# Binder helices 1 and 3 on the Phe19 strand face

Phe19 stood out at this site: an aromatic side chain on a target strand, with Tyr107 and Arg89 among its neighbours in the interface. It belonged to an alpha-D-phosphohexomutase C-terminal domain-containing protein from Fungi incertae sedis. The binder was a 64-residue minibinder. In the starting model, its helix 3 covered the strand face, while its helix 1 lay along a target helix that offered Leu3, Val6, Leu7 and Phe10. Both structures and binding outcomes were computed, from modelled complexes and the scoring of their interfaces, and nothing was measured.

Numbering ran sequentially along each chain. Each mutant was compared with the baseline, the best design at that point.

Target sequence: MSLRAVLADFYAQYGRHYFARYDYEDVSSDGAKGMMAELRANLPAAGSLVLGNADMVVQESGDFSYTDPVDGSFTSGQGLYVRLENGSRFVFRLSGTGSQGATIRLYAEQYHATQVDLDPQQALGPLLQAALAVAKLQEYTGRDAPTVIT

Starting binder, the first baseline: SFEIQLSLTRKILELFKHPTDEKAMIQAQKYLKELKKYVTEEQDVPKELQKTINFNLFFIRAKF

Structure prediction before any mutation:
Amino acid sequence: MSLRAVLADFYAQYGRHYFARYDYEDVSSDGAKGMMAELRANLPAAGSLVLGNADMVVQESGDFSYTDPVDGSFTSGQGLYVRLENGSRFVFRLSGTGSQGATIRLYAEQYHATQVDLDPQQALGPLLQAALAVAKLQEYTGRDAPTVIT
Amino acid sequence: SFEIQLSLTRKILELFKHPTDEKAMIQAQKYLKELKKYVTEEQDVPKELQKTINFNLFFIRAKF
């Protein structure tokens, strides 16, 4: 049995998470830091609607940290996230902020219990566009498209 | 190595039946890290599997 067949069988029984990442490479470090600072200060509150969209009810938002379950090490500031009641989540991370350039990474996930054969980019398109608007990414970076889509 | 990848994948999926079980997800993370080592060291692994492993490692990390 192939790995593809094993995954397809699992998805049919338990649903599927779809994933995507947009990378915005070589953006202004000041622009990227400004975007993250404003997003952190104005994260959508639980129970609010993302951009007034009734399908995007916020369950939780914050700045996540990580405790390694094996060695107990703790790191903070791993990214700003918004989790929706519909099983969707987006996360903004900032990296590569050395001298002048930075990379902004937007991670997205969305769970579907029964629609397990979608194109991930089409399925996540609305979530990704909402995330970009919430963060005001174009305003802070001048970018209207990611450098890399994963 | 295909049999190792298949075995690890089956173990991970069994744990993913219980996504709210913290102990199950910690164990899944360990198996995903092991699977990632085999996938990274072998050139014939589909890129889609590599992406799926990396995304699952990221989003499990973001839960804790």
């Amino acid at each position: 049995m192939s790995l593809r067949a094993v995954l397809a069988d699992f998805y049919a029984q338990y649903g599927r998470h779809y994933f995507a990442r947009y990378d915005y490479e070589d953006v202004s470090s000041d622009g990227a830091k400004g975007m993250m600072a404003e997003l952190r200060a104005n994260l959508p509150a639980a129970g609010s609607l993302v951009l007034g969209n009734a399908d995007m009810v916020v369950q939780e938002s914050g700045d996540f940290s990580y405790t390694d379950p094996v060695d107990g090490s703790f790191t903070s500031g791993q990214g700003l996230y918004v989790r929706l009641e519909n099983g969707s989540r987006f996360v903004f991370r900032l990296s590569g902020t050395g001298s002048q350039g930075a990379t902004i990474r937007l991670y997205a996930e969305q769970y579907h219990a029964t629609q397990v054969d979608l194109d991930p980019q089409q399925a996540l398109g609305p979530l990704l566009q909402a995330a970009l608007a919430v963060a005001k990414l174009q305003e802070y970076t001048g970018r209207d498209a990611p450098t890399v889509i994963t | 190595s295909f049999e190792i990848q298949l075995s690890l994948t089956r173990k991970i999926l069994e744990l993913f039946k219980h996504p709210t079980d913290e102990k199950a997800m910690i164990q899944a993370q360990k198996y995903l890290k092991e699977l990632k080592k085999y996938v990274t060291e072998e050139q014939d692994v589909p890129k889609e599997l590599q992406k799926t492993i990396n995304f699952n490692l990221f989003f499990i990390r973001a839960k804790f």

## The Leu3 end and the Phe19 strand face

The first mutant carried p.Gln5Val in binder helix 1, where Gln5 only grazed the target's Leu3. Predicted affinity for the target, with the starting design as reference, decreased by a large margin, and the baseline stayed. The model gave no dependable placement for Val5. So slight a contact did not explain so large a loss.

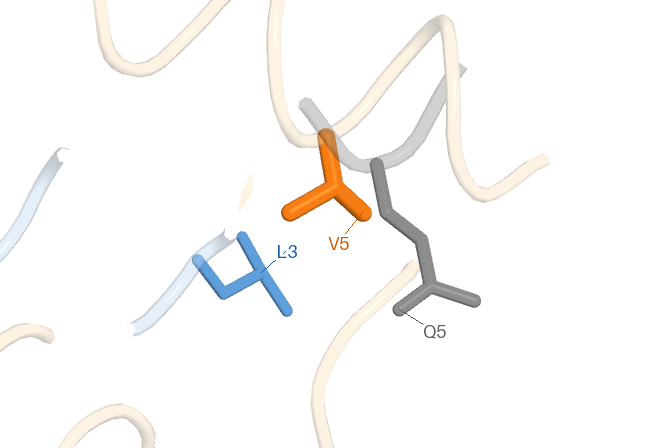
Close-up of p.Gln5Val, with target residue Leu3 drawn; the old side chain is gray, the new one orange and the target blue. These views use one predicted model apiece and draw its polar contacts as dashes; the text follows the consensus of the predictions, so the two can differ.

The next mutation was p.Phe55Val, in binder helix 3. Phe55 lay against the target's Phe19, Ala20, Arg21, Tyr107 and Thr150. This mutation was predicted to improve binding, and strongly, so Val55 was carried into the new baseline. Val55 itself kept only Phe19, but the whole pose shifted. Binder Phe2 gained Met1 and Ser2, and Thr9 exchanged Leu3 for Val6, while Ile26 lost Pro69 and Lys51 lost Thr150. The smaller side chain may have let the binder settle differently, since local contact alone would not suggest a gain.

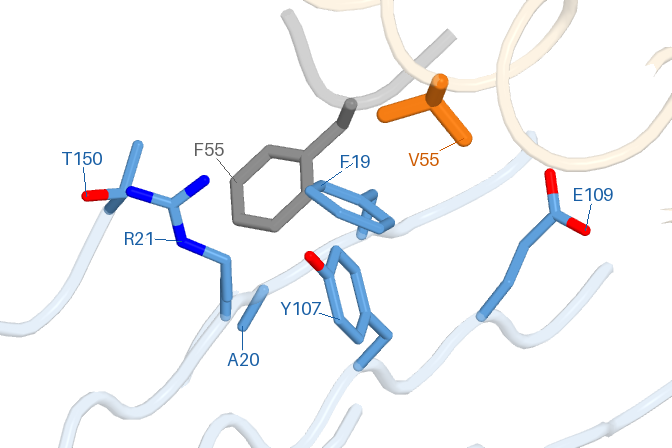
Close-up of p.Phe55Val, with target residues Phe19, Ala20, Arg21, Tyr107, Glu109 and Thr150 drawn.

## The polar rim from Arg4 to Tyr14

In p.Glu48Gln, the residue replaced was a helix 3 glutamate that formed salt bridges with the target's Arg4 and Arg16, packed against Leu7 and hydrogen-bonded to Tyr11. With this mutation introduced, the predicted verdict for binding was no real change, and the baseline stayed. Gln48 kept Leu7 but not the salt bridges. Binder Glu42 picked up a salt bridge to Arg4, which may have made up for part of the lost charge pairing.

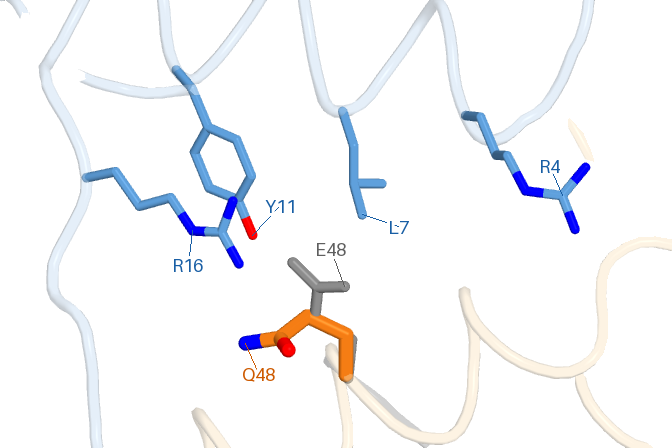
Close-up of p.Glu48Gln, with target residues Arg4, Leu7, Tyr11 and Arg16 drawn.

At the other end of the target helix, p.Lys17Val replaced a helix 1 lysine that packed against Phe10 and Tyr14 and hydrogen-bonded to Tyr14. Modelled affinity fell far below that of the baseline, which was kept. Val17 still touched both aromatic residues but had no hydrogen bond to offer. Phe2 and Leu6 of the binder also lost Leu3, and Arg10 lost Val6. The likely reason was the loss of a polar, charged group beside Tyr14.

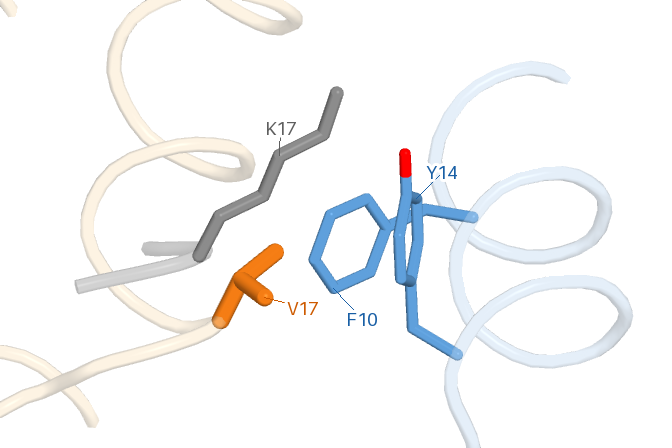
Close-up of p.Lys17Val, with target residues Phe10 and Tyr14 drawn.

## The C-terminal loop and position 55

The mutation p.Ala62Asp fell in the binder's C-terminal loop, where Ala62 sat against the target's Phe64. It was predicted to worsen binding, and the baseline stayed. Asp62 still met Phe64 and even gained a salt bridge with Arg93. A charged group against an aromatic ring may have cost more than that salt bridge returned.

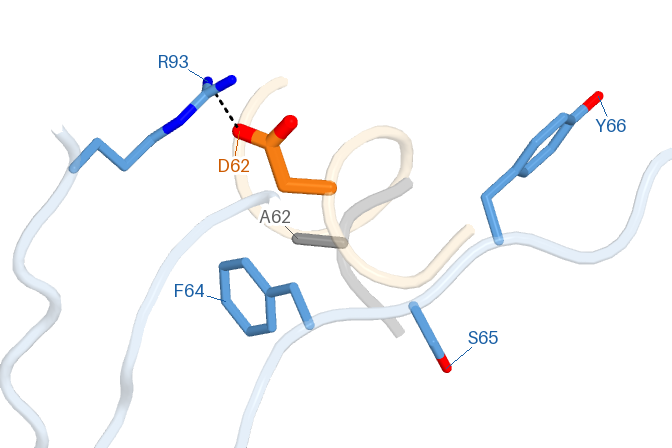
Close-up of p.Ala62Asp, with target residues Phe64, Ser65, Tyr66 and Arg93 drawn.

Position 55 was then revisited with p.Val55Thr, replacing the valine that packed against Phe19. The expected verdict for binding was essentially no change, so Val55 stayed in the baseline. Thr55 held the same contact. Elsewhere, the backbone of binder Lys63 gained a hydrogen bond with the backbone of Ser65, and Arg10 lost Val6. Threonine is close to valine in size, which probably accounted for the similar result.

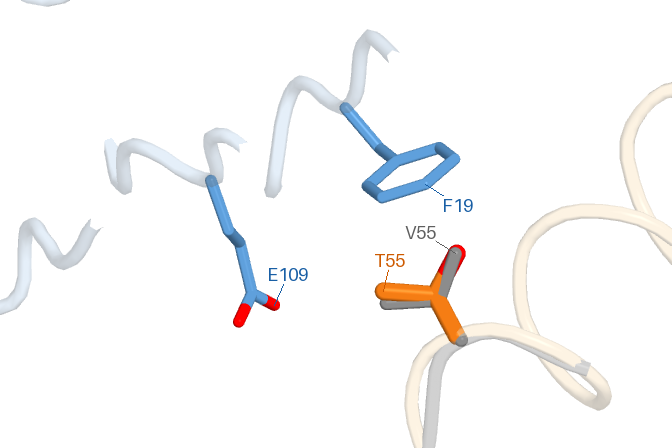
Close-up of p.Val55Thr, with target residues Phe19 and Glu109 drawn.

## The groove along Leu3, Val6, Leu7 and Phe10

Leu13, in the middle of binder helix 1, packed against the target's Val6, Leu7 and Phe10, and p.Leu13Val shortened it. Predicted affinity was about maintained relative to the baseline, which did not change. Val13 gave up Val6 but kept Leu7 and Phe10, while binder Leu6 gained Met1. A somewhat smaller nonpolar side chain evidently still suited this greasy stretch in the model.

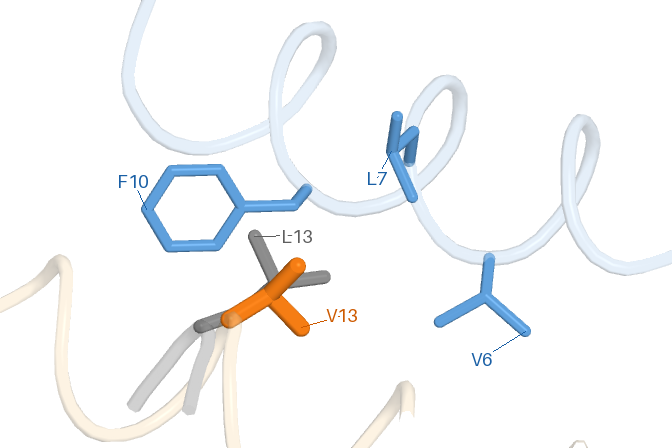
Close-up of p.Leu13Val, with target residues Val6, Leu7 and Phe10 drawn.

Across the groove, p.Val45Leu enlarged a helix 3 valine that lay against Leu3, Arg4 and Leu7. Binding was predicted to worsen, and Val45 was retained. Leu45 touched the same three residues, yet Thr9 and Arg10 of the binder lost Val6, and Glu42 lost Ser2. The extra bulk may have disturbed these neighbours.

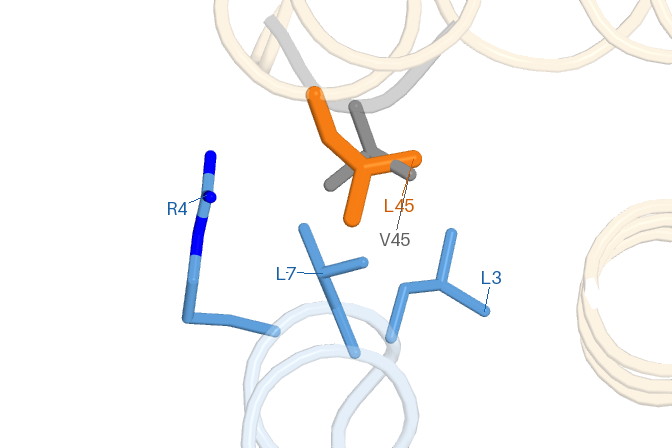
Close-up of p.Val45Leu, with target residues Leu3, Arg4 and Leu7 drawn.

The same valine, with the same contacts, was changed in p.Val45Ser. The computed verdict was severe impairment, and the baseline stayed. Ser45 had no reliable placement in the model. A small polar side chain was probably a poor substitute for a nonpolar one between Leu3 and Leu7.

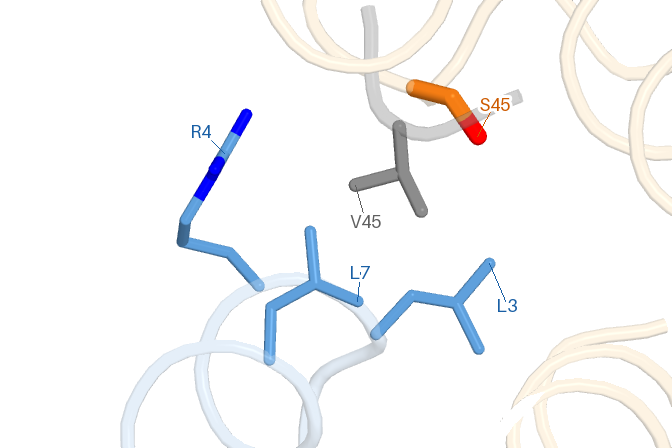
Close-up of p.Val45Ser, laid onto the earlier design's pose, with target residues Leu3, Arg4 and Leu7 drawn.

## Both helices together

One mutant combined p.Leu13Lys/p.Phe58Leu/p.Phe59Tyr. Leu13 packed against Val6, Leu7 and Phe10; on helix 3, Phe58 packed against Tyr107, and Phe59 against Arg89 and Glu109. Predicted affinity dropped sharply against the baseline, which was kept. None of the three new side chains could be placed with confidence. Lysine would have put a charge into the nonpolar groove, a plausible contributor, but the mutations were not separated.

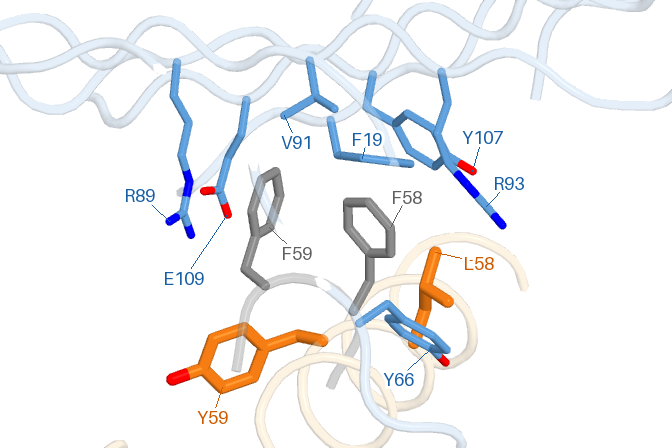
Close-up of p.Phe58Leu and p.Phe59Tyr, laid onto the earlier design's pose, with target residues Phe19, Tyr66, Arg89, Val91, Arg93, Tyr107 and Glu109 drawn.

## The loop at Phe64 and the middle of helix 3

Ala62, still resting on the target's Phe64, was next replaced in p.Ala62Met. This mutation was predicted to improve binding, and Met62 joined Val55 in the new baseline. Met62 kept Phe64 and added Tyr81, although the binder's own Phe64 lost its contact with the target's Phe64. The longer nonpolar side chain probably covered more of the aromatic surface.

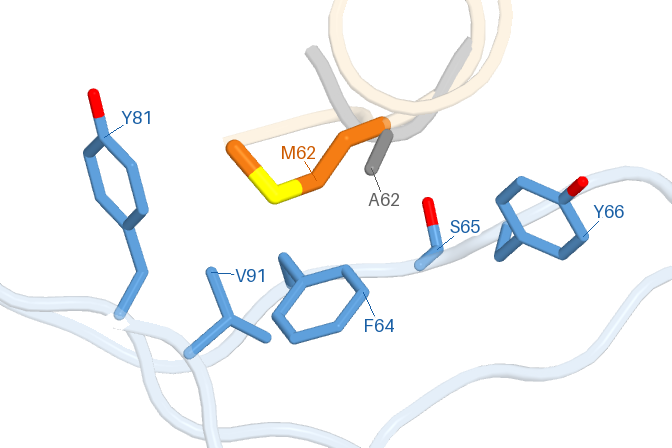
Close-up of p.Ala62Met, with target residues Phe64, Ser65, Tyr66, Tyr81 and Val91 drawn.

In p.Asn54Asp, the residue replaced was a helix 3 asparagine with no steady target contact. The predicted verdict was strong impairment, and Asn54 stayed. No confident position emerged for Asp54, and the contacts offered no explanation.

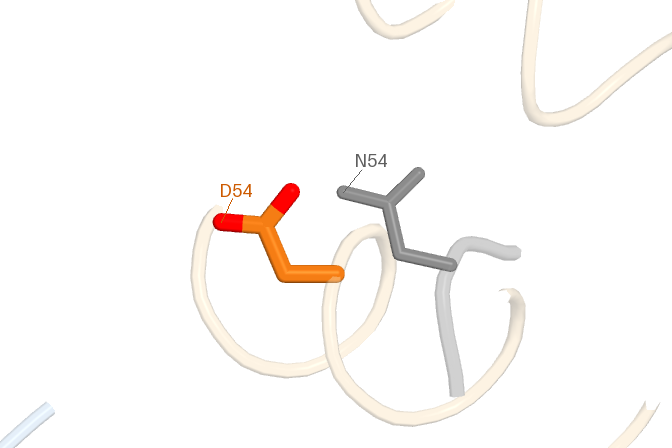
Close-up of p.Asn54Asp, with no target residue near enough to be drawn.

## The N-terminal turn and Leu49

Phe2, near the start of the binder, packed against the target's Met1, Ser2 and Leu3 before p.Phe2Arg replaced it. Modelled affinity held at about the baseline level, and Phe2 was retained. The Arg2 side chain hydrogen-bonded to the backbone of Met1, a polar contact that may have offset the lost aromatic packing.

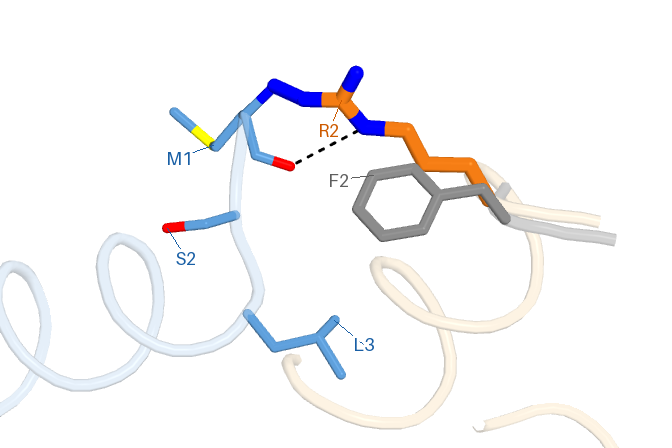
Close-up of p.Phe2Arg, with target residues Met1, Ser2 and Leu3 drawn.

In helix 3, p.Leu49Lys replaced a leucine that merely brushed the target's Leu7. Binding was predicted to worsen greatly, and the baseline stayed. Lys49 had no trustworthy placement. A charge in place of a nonpolar group may have been unwelcome, but the original contact was too small to account for the whole effect.

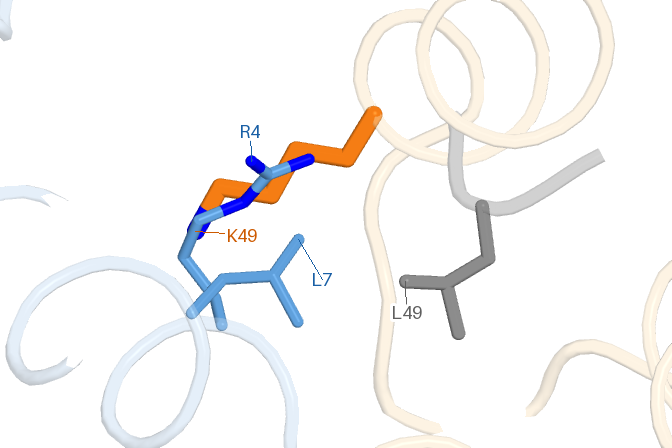
Close-up of p.Leu49Lys, laid onto the earlier design's pose, with target residues Arg4 and Leu7 drawn.

## Helix 1 with the aromatic face of helix 3

Another mutant joined p.Leu6Ile/p.Lys17Arg/p.Phe58Trp. Leu6 packed against Leu3; Lys17 packed against Phe10 and Tyr14 and hydrogen-bonded to Tyr14; Phe58 covered Tyr66, Val91, Arg93 and Tyr107. The predicted verdict for the set was impairment, and the baseline stayed. Ile6 met Val6 instead of Leu3, Arg17 kept its packing without the hydrogen bond, and Trp58 kept only Val91 and Tyr107. Arg10 also lost Val6, and Met62 lost Tyr81. These losses fit the poorer result, but no single mutation could be blamed.

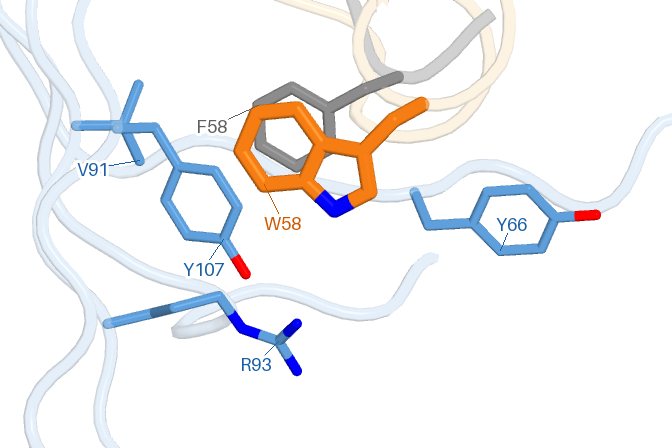
Close-up of p.Phe58Trp, with target residues Tyr66, Val91, Arg93 and Tyr107 drawn.

A further mutant combined p.Phe2Arg/p.Asn54Asp/p.Val55Phe, the last restoring the original residue. Phe2 touched Met1, Ser2 and Leu3, Asn54 had no steady contact, and Val55 packed against Phe19. Predicted affinity increased over the baseline, and all three mutations were carried forward. Phe55 reached Phe19, Ala20, Arg21 and Tyr107, while Arg2 only skimmed its surroundings and Asp54 touched nothing steadily. Thr52 and Phe59 gained Phe19, and the binder's Phe64 regained the target's Phe64. Broader aromatic packing may have helped, but the set did not show which mutation mattered.

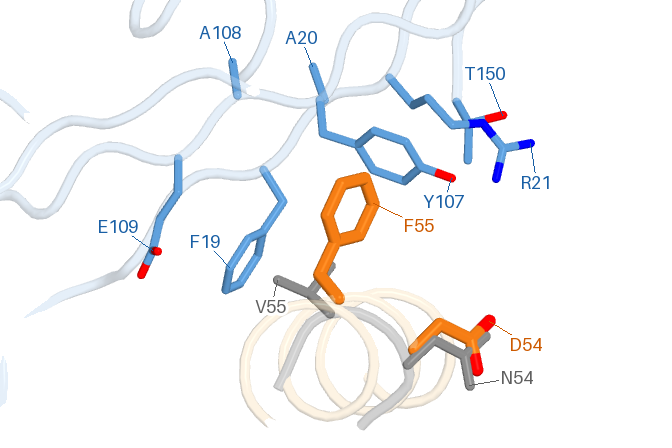
Close-up of p.Val55Phe and p.Asn54Asp, with target residues Phe19, Ala20, Arg21, Tyr107, Ala108, Glu109 and Thr150 drawn.

## The final design

That triple mutant was the overall best, predicted to bind far better than the start. It differed from the starting sequence by p.Phe2Arg/p.Asn54Asp/p.Ala62Met.

Final binder: SREIQLSLTRKILELFKHPTDEKAMIQAQKYLKELKKYVTEEQDVPKELQKTIDFNLFFIRMKF

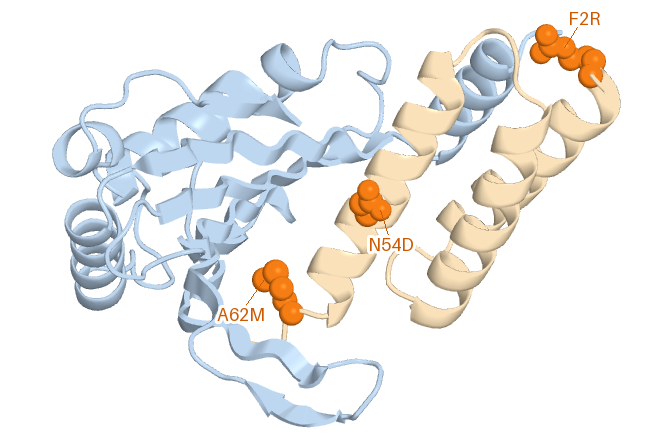
The whole final complex, with the target pale blue, the binder pale orange and the side chains that differ from the start shown as orange spheres.

## What this target wants from a binder

The predictions favored a nonpolar strip against the target's Leu3, Val6, Leu7 and Phe10. Binder position 13 accepted leucine or valine; lysine there appeared only in a failed combination. Position 45 favored valine over both bulkier leucine and polar serine.

Along the rim, lysine was favored at position 17, where it could both pack against and hydrogen-bond to Tyr14. Glutamate at 48 paired with Arg4 and Arg16, though glutamine was predicted to do about as well.

On the strand face, Phe58 and Phe59 carried much of the aromatic contact, but their replacements were tried only in combinations. Position 62 favored methionine over alanine, and alanine over aspartate, beside the target's Phe64. Position 55 depended on context: valine was strongly favored early, threonine matched it, and phenylalanine returned in a successful set.

Position 2 tolerated phenylalanine or arginine. The predictions advised against valine at position 5 and lysine at 49, and against aspartate at 54 on its own, even though it was accepted within the final combination. Contacts alone were therefore an incomplete guide.